Side-chain replacements in an antibody Fv designed against a phage N-deoxyribosyltransferase

The target is an N-deoxyribosyltransferase from an unclassified Caudoviricetes phage, and the sequence used may be one domain of the protein. The site combines a helical face with neighbouring strands, loops and the end of the chain. All structures and binding outcomes here come from computational prediction, and none is measured experimentally.

Target sequence: MKKIYISQAMRGRKDSVIREERLEVIDLLKQKYDDVEILDSLIDDYPPSYIKKESLWYLAKSLEILAEADATYFIDGWSGCRGCEIEHLACEEYGIEIIHD

Starting Fv: VH: DVQLQESGPSLVKPSQTLSLTCSVTGDLILIHAWSWIRKFPGNRLEYMGYVFSARRKYYNPSLKSRISITRDTSKNQYYLDLNSVTTEDTATYYCANSQGDYWGQGTLVTVSA VL: DIVLTQSPATLSVTPGNSVSLSCRASQSIRRALHWYQQKSHESPRLLIKYASRRVSGIPSRFRGRGRGTRFRLSINSVETEDFGMYFCQQASGSSKTFGGGTKLEIK

Structure prediction before any mutation:
């Protein structure tokens, strides 16, 4: 079972466009890889009230998920997005396979 | 082990459509974006655009009304169509993966009456 | 649109000497800048990714640095096989553009 995390820029973009992009990529990854699990990056929780930097809290949750990944698929537009760039650096430094669209 | 190869005409008349094919071996094109780049006489490179899917493409604004990039995953090929060419479209045309790791050898296309 | 300005346009050097090539972006592209070499009759060759990351197989005499809007490619002790064109390319977002190039030629 290959576990793949998807890194995707979200700022300034419609939720429907982001979702359609993600679903297309998931379908294509399942066509290429026989035995693949797409790691869910949807964070259902909200930061506790003591959290001052909420975007950093969400990034930390994403990095916890990333720690389970065999590879990360980067959708075009990731470069220039702070969260995606941090995830990319983490993949480089911790030896997680990088797949680009 | 990934290899790209351009194919198509080397001579095209003005006002016609330039059509090129890139054949990819060693990996599937399915999950990646694929690019066309050209080099003009005088050693200037121009990024023409890329295709990922029917819905996700990029075309250089200077070419937007004339360019189409498409793919056929069953043949593992992608294509360039450049409409209404002029002598200023004379260049060496390259296919490459969008990350720039793999390039074709390039094909010289001359636009001349 | 992001414009990349490369300088100088031509750089003449005697083999063994070191050179530095400049690429300036019209707005910040963080580290999303790549360097290519293109020798006569060859396809472009990726040298440096993300401003400073040397591609596997590229000699250590090639070094990239910079962030934001100002980037440089250094070549220590230029060898005869290094002559040719050098291009920077920005890859911030979907747009991907090349600089005008620097020709590295023998003095």
């Amino acid at each position: 079972m290959k576990k793949i995390y998807i890194s995707q820029a979200m700022r300034g973009r419609k939720d429907s466009v982001i979702r359609e992009e993600r679903l297309e990529v998931i379908d294509l990854l399942k066509q290429k890889y026989d035995d693949v699990e797409i790691l869910d990056s949807l964070i259902d929780d909200y930061p506790p009230s003591y959290i001052k930097k909420e975007s950093l809290w969400y990034l930390a949750k994403s990095l916890e998920i990333l720690a389970e990944a065999d590879a990360t698929y980067f959708i075009d537009g990731w470069s220039g997005c702070r969260g995606c760039e941090i995830e990319h650096l983490a993949c480089e430094e911790y030896g997680i396979e990088i797949i680009h669209d | 082990d990934v290899q790209l190869q351009e194919s198509g005409p080397s001579l095209v008349k003005p006002s016609q459509t330039l059509s090129l094919t890139c054949s990819v071996t060693g990996d599937l094109i399915l999950i990646h974006a694929w690019s066309w780049i050209r080099k003009f006489p005088g050693n200037r490179l121009e990024y023409m655009g890329y295709v990922f899917s029917a819905r996700r493409k990029y075309y250089n604004p200077s070419l937007k009304s004339r360019i189409s990039i498409t793919r056929d995953t069953s043949k593992n090929q992608y294509y360039l169509d450049l409409n209404s060419v002029t002598t200023e479209d004379t260049a060496t045309y390259y296919c490459a993966n969008s990350q720039g790791d793999y390039w074709g050898q390039g094909t010289l296309v001359t636009v001349s009456a | 649109d992001i414009v990349l300005t490369q300088s100088p346009a031509t750089l003449s050097v005697t083999p063994g000497n070191s050179v530095s090539l400049s690429c300036r972006a019209s707005q910040s592209i963080r580290r999303a800048l790549h360097w290519y070499q293109q020798k006569s009759h060859e396809s472009p060759r990726l040298l440096i990714k993300y401003a400073s990351r040397r591609v596997s197989g590229i000699p250590s005499r090639f070094r990239g640095r910079g962030r934001g809007t100002r980037f440089r490619l250094s070549i220590n002790s230029v060898e005869t096989e290094d002559f040719g064109m050098y291009f920077c390319q920005q890859a911030s977002g979907s747009s991907k553009t090349f600089g005008g190039g620097t020709k590295l030629e023998i003095k």

Antibody residues carry the prefix H: (heavy chain) or L: (light chain), while unprefixed residues belong to the target. Numbering is sequential along each chain. Each mutant is made from, and compared with, the best design so far, called the baseline.

The first mutant is H:Leu30→Tyr in CDR-H1, where the leucine rests on Leu28, Gln31 and Lys32 of a target helix. Predicted affinity decreases sharply. No reliable pose emerges, suggesting that a large ring with a polar tip fits this patch poorly.

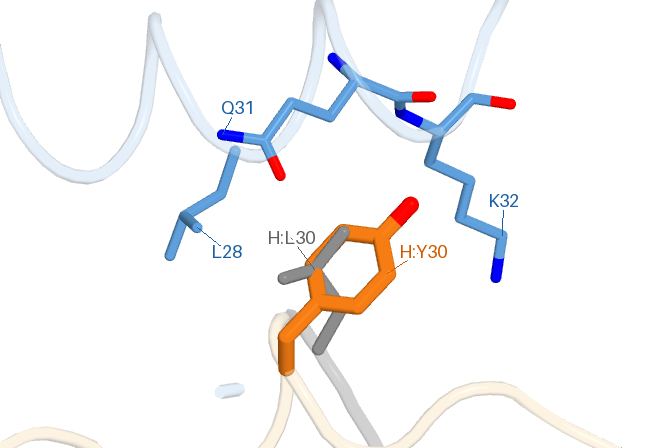
H:Leu30→Tyr beside Leu28, Gln31 and Lys32, with the old side chain gray, the new one orange and target residues blue. In every panel, a dashed line is a polar contact in that particular model; the text follows the consensus of the predictions, so the two can differ.

H:Arg56→Tyr replaces a CDR-H2 arginine that lies against Glu21 and forms a salt bridge with Asp101. Computed binding goes down steeply. The mutant cannot be placed with confidence, plausibly because this acidic region needs a positive partner.

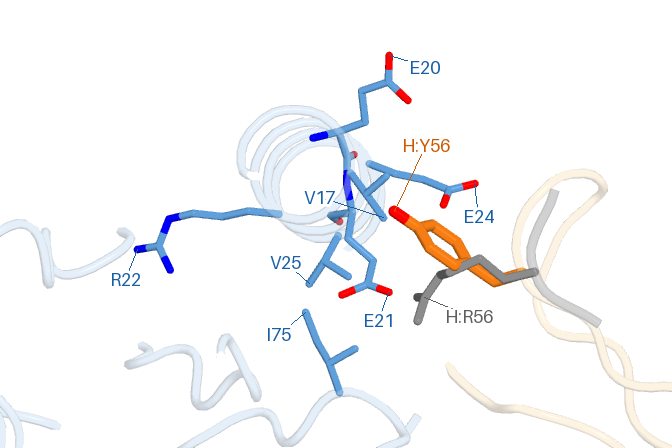
H:Arg56→Tyr laid onto the baseline pose, near Glu20, Glu21 and Glu24.

In CDR-H1, H:Ile31→Val shortens a side chain that contacts Leu28, Leu29, Lys32 and Tyr73, while its backbone hydrogen-bonds to Tyr73. The mutant comes out behind in the prediction. Valine keeps the hydrogen bond but no longer packs against Tyr73, and H:Arg56 loses its packing with Glu21. Isoleucine's extra carbon probably helps fill this hydrophobic hollow.

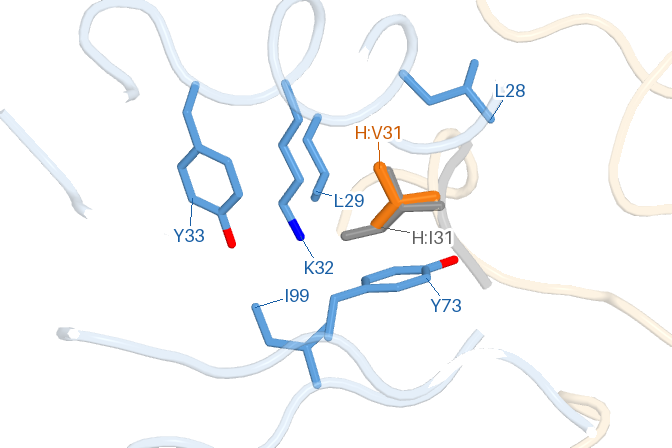
H:Ile31→Val among Leu28, Leu29, Lys32 and Tyr73.

H:Gln99→Leu alters the CDR-H3 residue that sits against His100. It is predicted to be strongly deleterious. The pose becomes uncertain, perhaps because leucine lacks the hydrogen-bonding amide that suits a histidine neighbour.

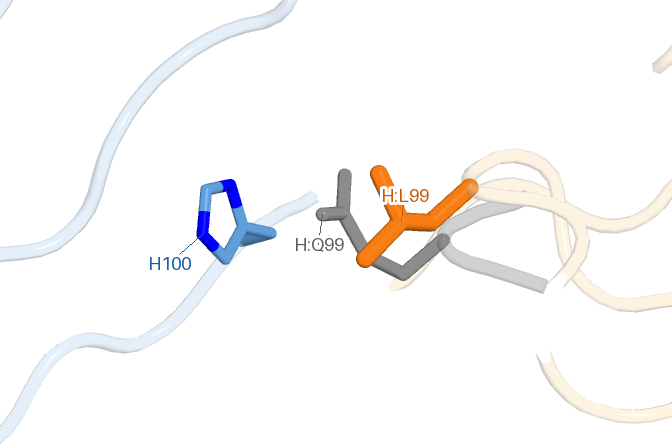
H:Gln99→Leu next to His100.

H:Phe52→Trp enlarges a CDR-H2 ring that touches Leu28 and Asp101. The result is a large decrease in predicted affinity. No dependable complex is obtained, and the indole may be too bulky for the space between the helix and the chain end.

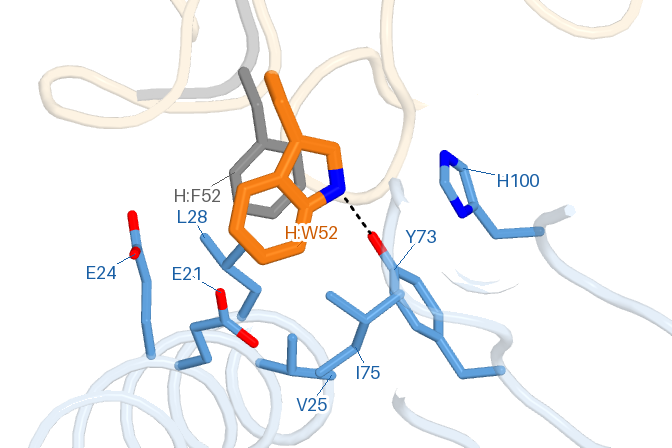
H:Phe52→Trp with Glu24, Val25, Leu28 and Tyr73 among the surrounding residues.

In CDR-L3, L:Ala91→Val changes a residue that only grazes Ser79. Predicted affinity increases, and this mutant becomes the baseline. The backbone of L:Val91 hydrogen-bonds to Ser79, and L:Tyr50 now packs against that serine, although H:Tyr50 loses its hydrogen bond to Asp76. Since the valine's own contact is through its backbone, the branched side chain may act indirectly by settling the light chain against the target loop.

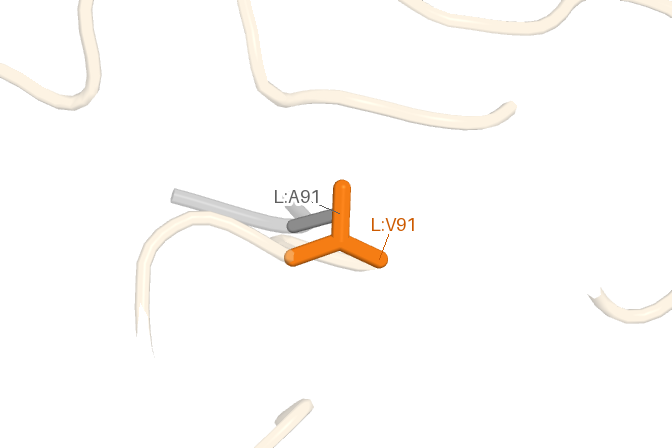
L:Ala91→Val, with no target residue close enough to be drawn.

H:Tyr50→Leu replaces a CDR-H2 residue that now makes only marginal contact with Asp76. The change is predicted to be neutral and is not kept. Leucine has no consistent target contact, while H:Ser98 gains a hydrogen bond to the Asp101 backbone. The ring and its hydroxyl appear dispensable in this baseline.

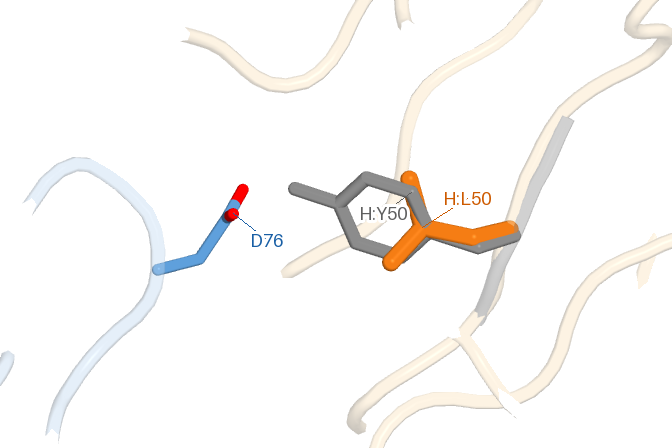
H:Tyr50→Leu near Asp76.

H:Leu30→Phe returns to the leucine resting on Leu28, Gln31 and Lys32. Computed binding goes down. Phenylalanine reaches the same residues, but the adjacent H:Ile31 loses its packing with Leu29 and Tyr73. The ring seems to keep its own contacts at its neighbour's expense.

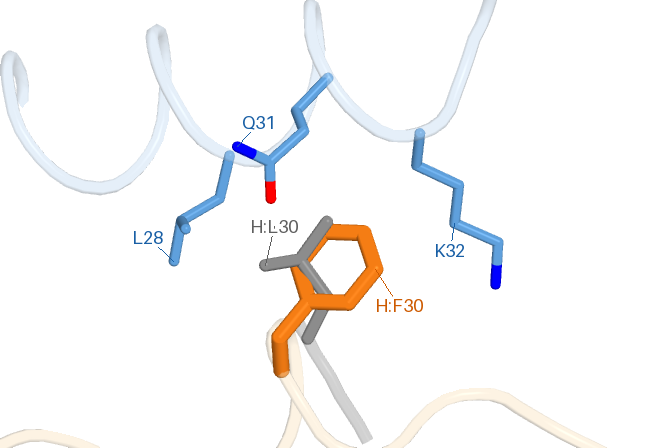
H:Leu30→Phe against Leu28, Gln31 and Lys32.

H:Arg56→Tyr is next made on the baseline carrying L:Val91, where the arginine still contacts Glu21 and pairs with Asp101. The mutant comes out far behind in the prediction. Again there is no trustworthy pose, so the light-chain replacement does not appear to relieve the need for arginine.

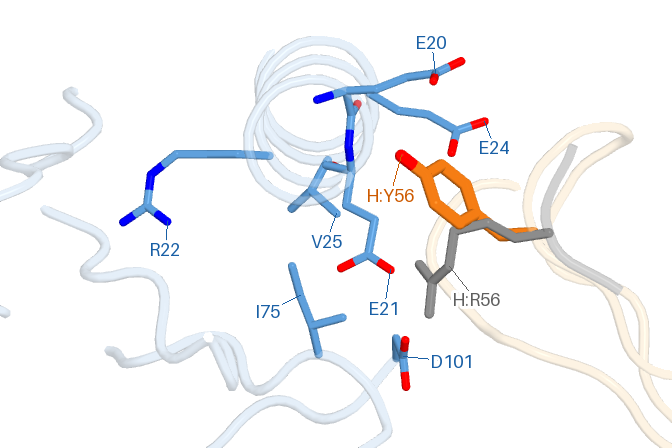
H:Arg56→Tyr superimposed on the baseline pose, near Glu21, Glu24 and Asp101.

H:Tyr50→Val puts a smaller residue in place of the tyrosine that brushes Asp76. Predicted affinity decreases. Valine makes no lasting target contact, H:Phe52 trades Leu28 for Asp76, and H:Arg56 gains a salt bridge with Glu24. Because leucine is tolerated, the likely fault is that a shorter, β-branched side chain supports the neighbouring residues less well.

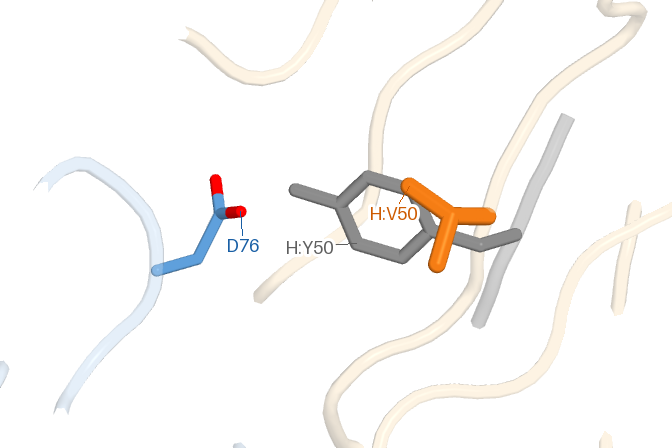
H:Tyr50→Val near Asp76.

H:Leu30→Gly removes the side chain that covers Leu28, Gln31 and Lys32. The replacement is predicted to be deleterious. Only a faint contact with Leu28 survives. Together with the aromatic mutants, this suggests that the patch needs filling, but by a side chain of moderate size.

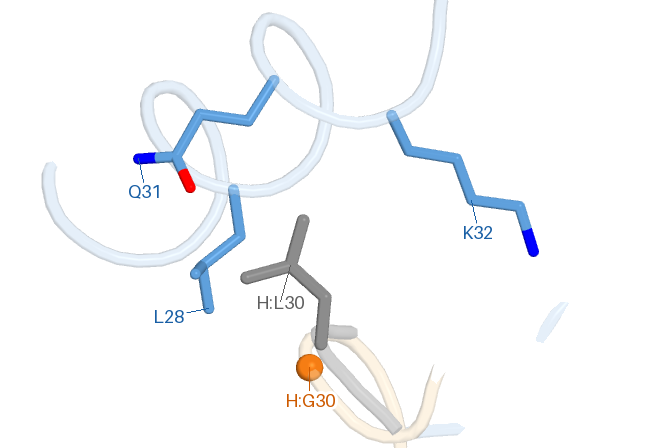
H:Leu30→Gly facing Leu28, Gln31 and Lys32.

In CDR-L1, L:Ala32→Lys introduces a long, charged side chain where alanine packs against Ser79. Computed binding goes down markedly. Lysine keeps that contact and forms a salt bridge with Glu85, but L:Arg30 loses both its packing and its salt bridge there, and the L:Val91 hydrogen bond to Ser79 disappears. The new ion pair apparently displaces an existing one while disturbing the fit at the loop.

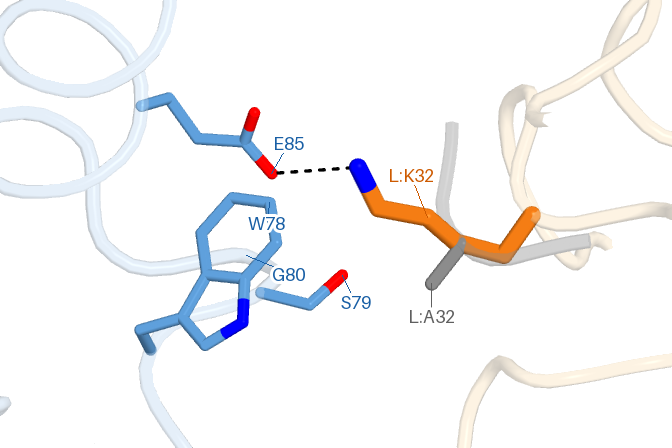
L:Ala32→Lys beside Trp78, Ser79, Gly80 and Glu85.

H:Arg56→His substitutes an imidazole for the arginine that meets Glu21 and Asp101. Predicted affinity decreases greatly. The complex has no well-defined pose. Histidine is shorter and mostly uncharged at neutral pH, so, like tyrosine, it probably cannot satisfy these carboxylates.

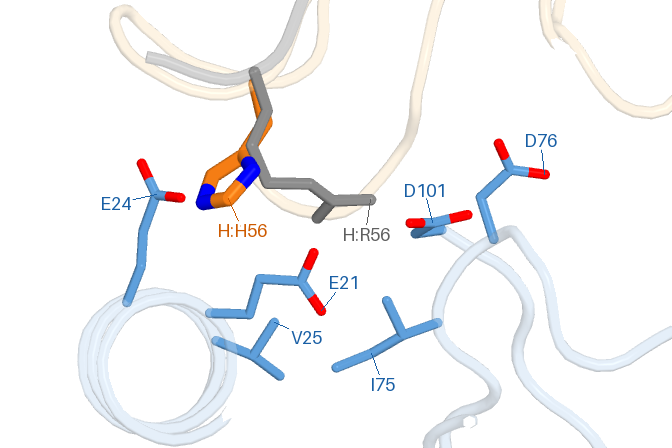
H:Arg56→His overlaid on the baseline pose, near Glu21, Glu24, Asp76 and Asp101.

H:Ala33→Ile enlarges a CDR-H1 residue that, in this baseline, scarcely reaches Asp101. The mutant comes out ahead in the prediction and becomes the baseline, retaining L:Val91. Isoleucine packs against Asp76 and Asp101 and restores a backbone-to-backbone hydrogen bond with Asp101 present in the starting design. It probably fills spare room and steadies the main chain, even though its partners are acidic.

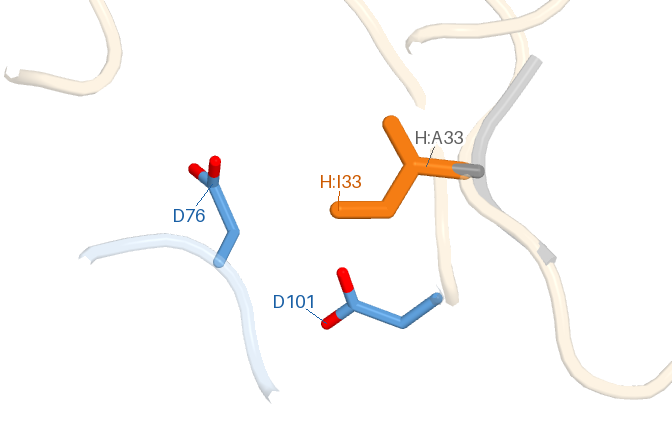
H:Ala33→Ile with Asp76 and Asp101.

H:His32→Phe replaces the adjacent histidine, which hydrogen-bonds to the backbone of His100. The effect is predicted to be severely deleterious. No convincing pose is found, consistent with a phenyl ring being unable to supply that bond.

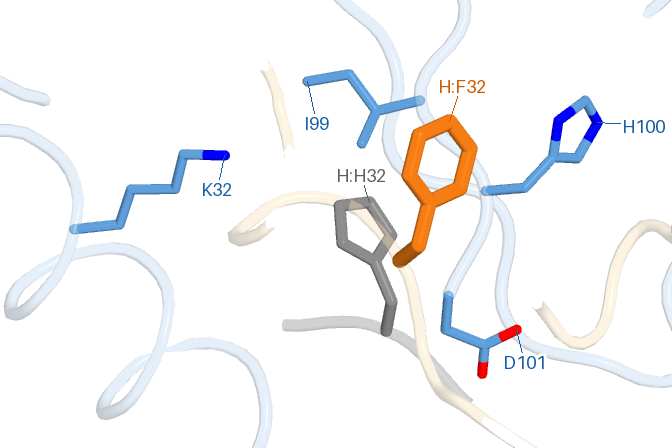
H:His32→Phe placed on the baseline pose, near Lys32, Ile99, His100 and Asp101.

In CDR-L2, L:Arg53→Ile replaces an arginine that forms a salt bridge with Glu92. Computed binding is essentially unchanged, and the baseline keeps its arginine. Isoleucine makes only slight contact with Glu92, while H:His32 gains packing against Asp101. The salt bridge may contribute little, or the new contact may offset its loss.

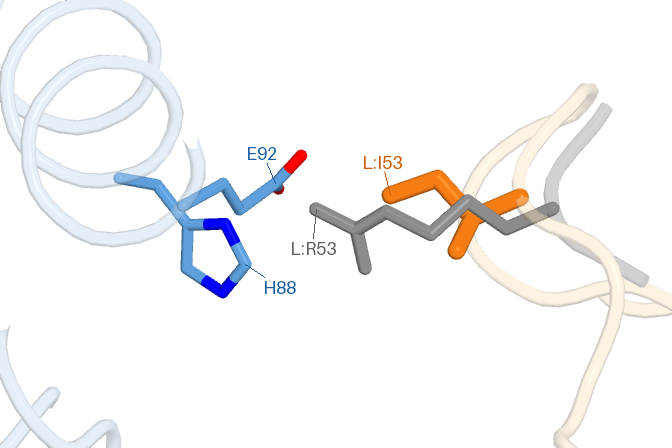
L:Arg53→Ile near His88 and Glu92.

The best design carries L:Ala91→Val and H:Ala33→Ile. It comes out far ahead of the starting Fv in the prediction, with a confidently modelled interface, although the L:Val91 hydrogen bond to Ser79 is not evident in the final model.

Final Fv: VH: DVQLQESGPSLVKPSQTLSLTCSVTGDLILIHIWSWIRKFPGNRLEYMGYVFSARRKYYNPSLKSRISITRDTSKNQYYLDLNSVTTEDTATYYCANSQGDYWGQGTLVTVSA VL: DIVLTQSPATLSVTPGNSVSLSCRASQSIRRALHWYQQKSHESPRLLIKYASRRVSGIPSRFRGRGRGTRFRLSINSVETEDFGMYFCQQVSGSSKTFGGGTKLEIK

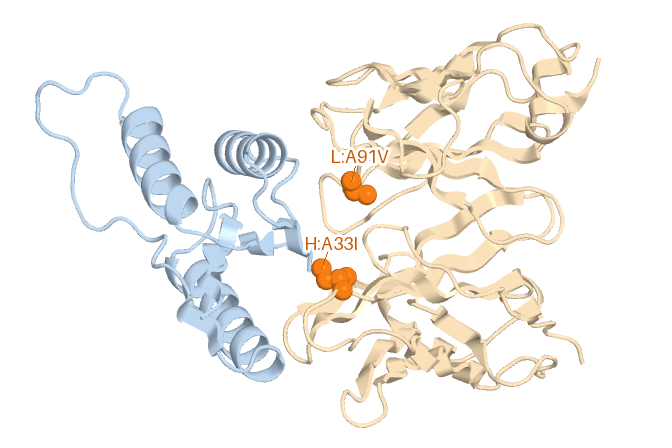
The final complex, with the target pale blue, the Fv pale orange and the side chains that differ from the start shown as orange spheres.

The predictions favor closely fitted hydrophobic side chains on the patch around Leu28: leucine at H:30, isoleucine at H:31 reaching Tyr73, and phenylalanine at H:52. Toward the chain end, they favor the polar H:His32 and H:Gln99 at His100, isoleucine at H:33 against Asp76 and Asp101, and arginine at H:56 pairing with Glu21 and Asp101. Near Ser79, they prefer valine at L:91 and the small alanine at L:32, leaving Glu85 to L:Arg30. The model also retains salt bridges from H:Asp27 to Lys32 and from L:Lys96 to Asp76, whose importance is untested. There is some latitude at L:53, and at H:50 for leucine though not valine. The predictions disfavor enlarging or trimming the fitted hydrophobic residues, removing the charge at H:56 or the polar groups facing His100, and adding a charge that competes for an already paired carboxylate.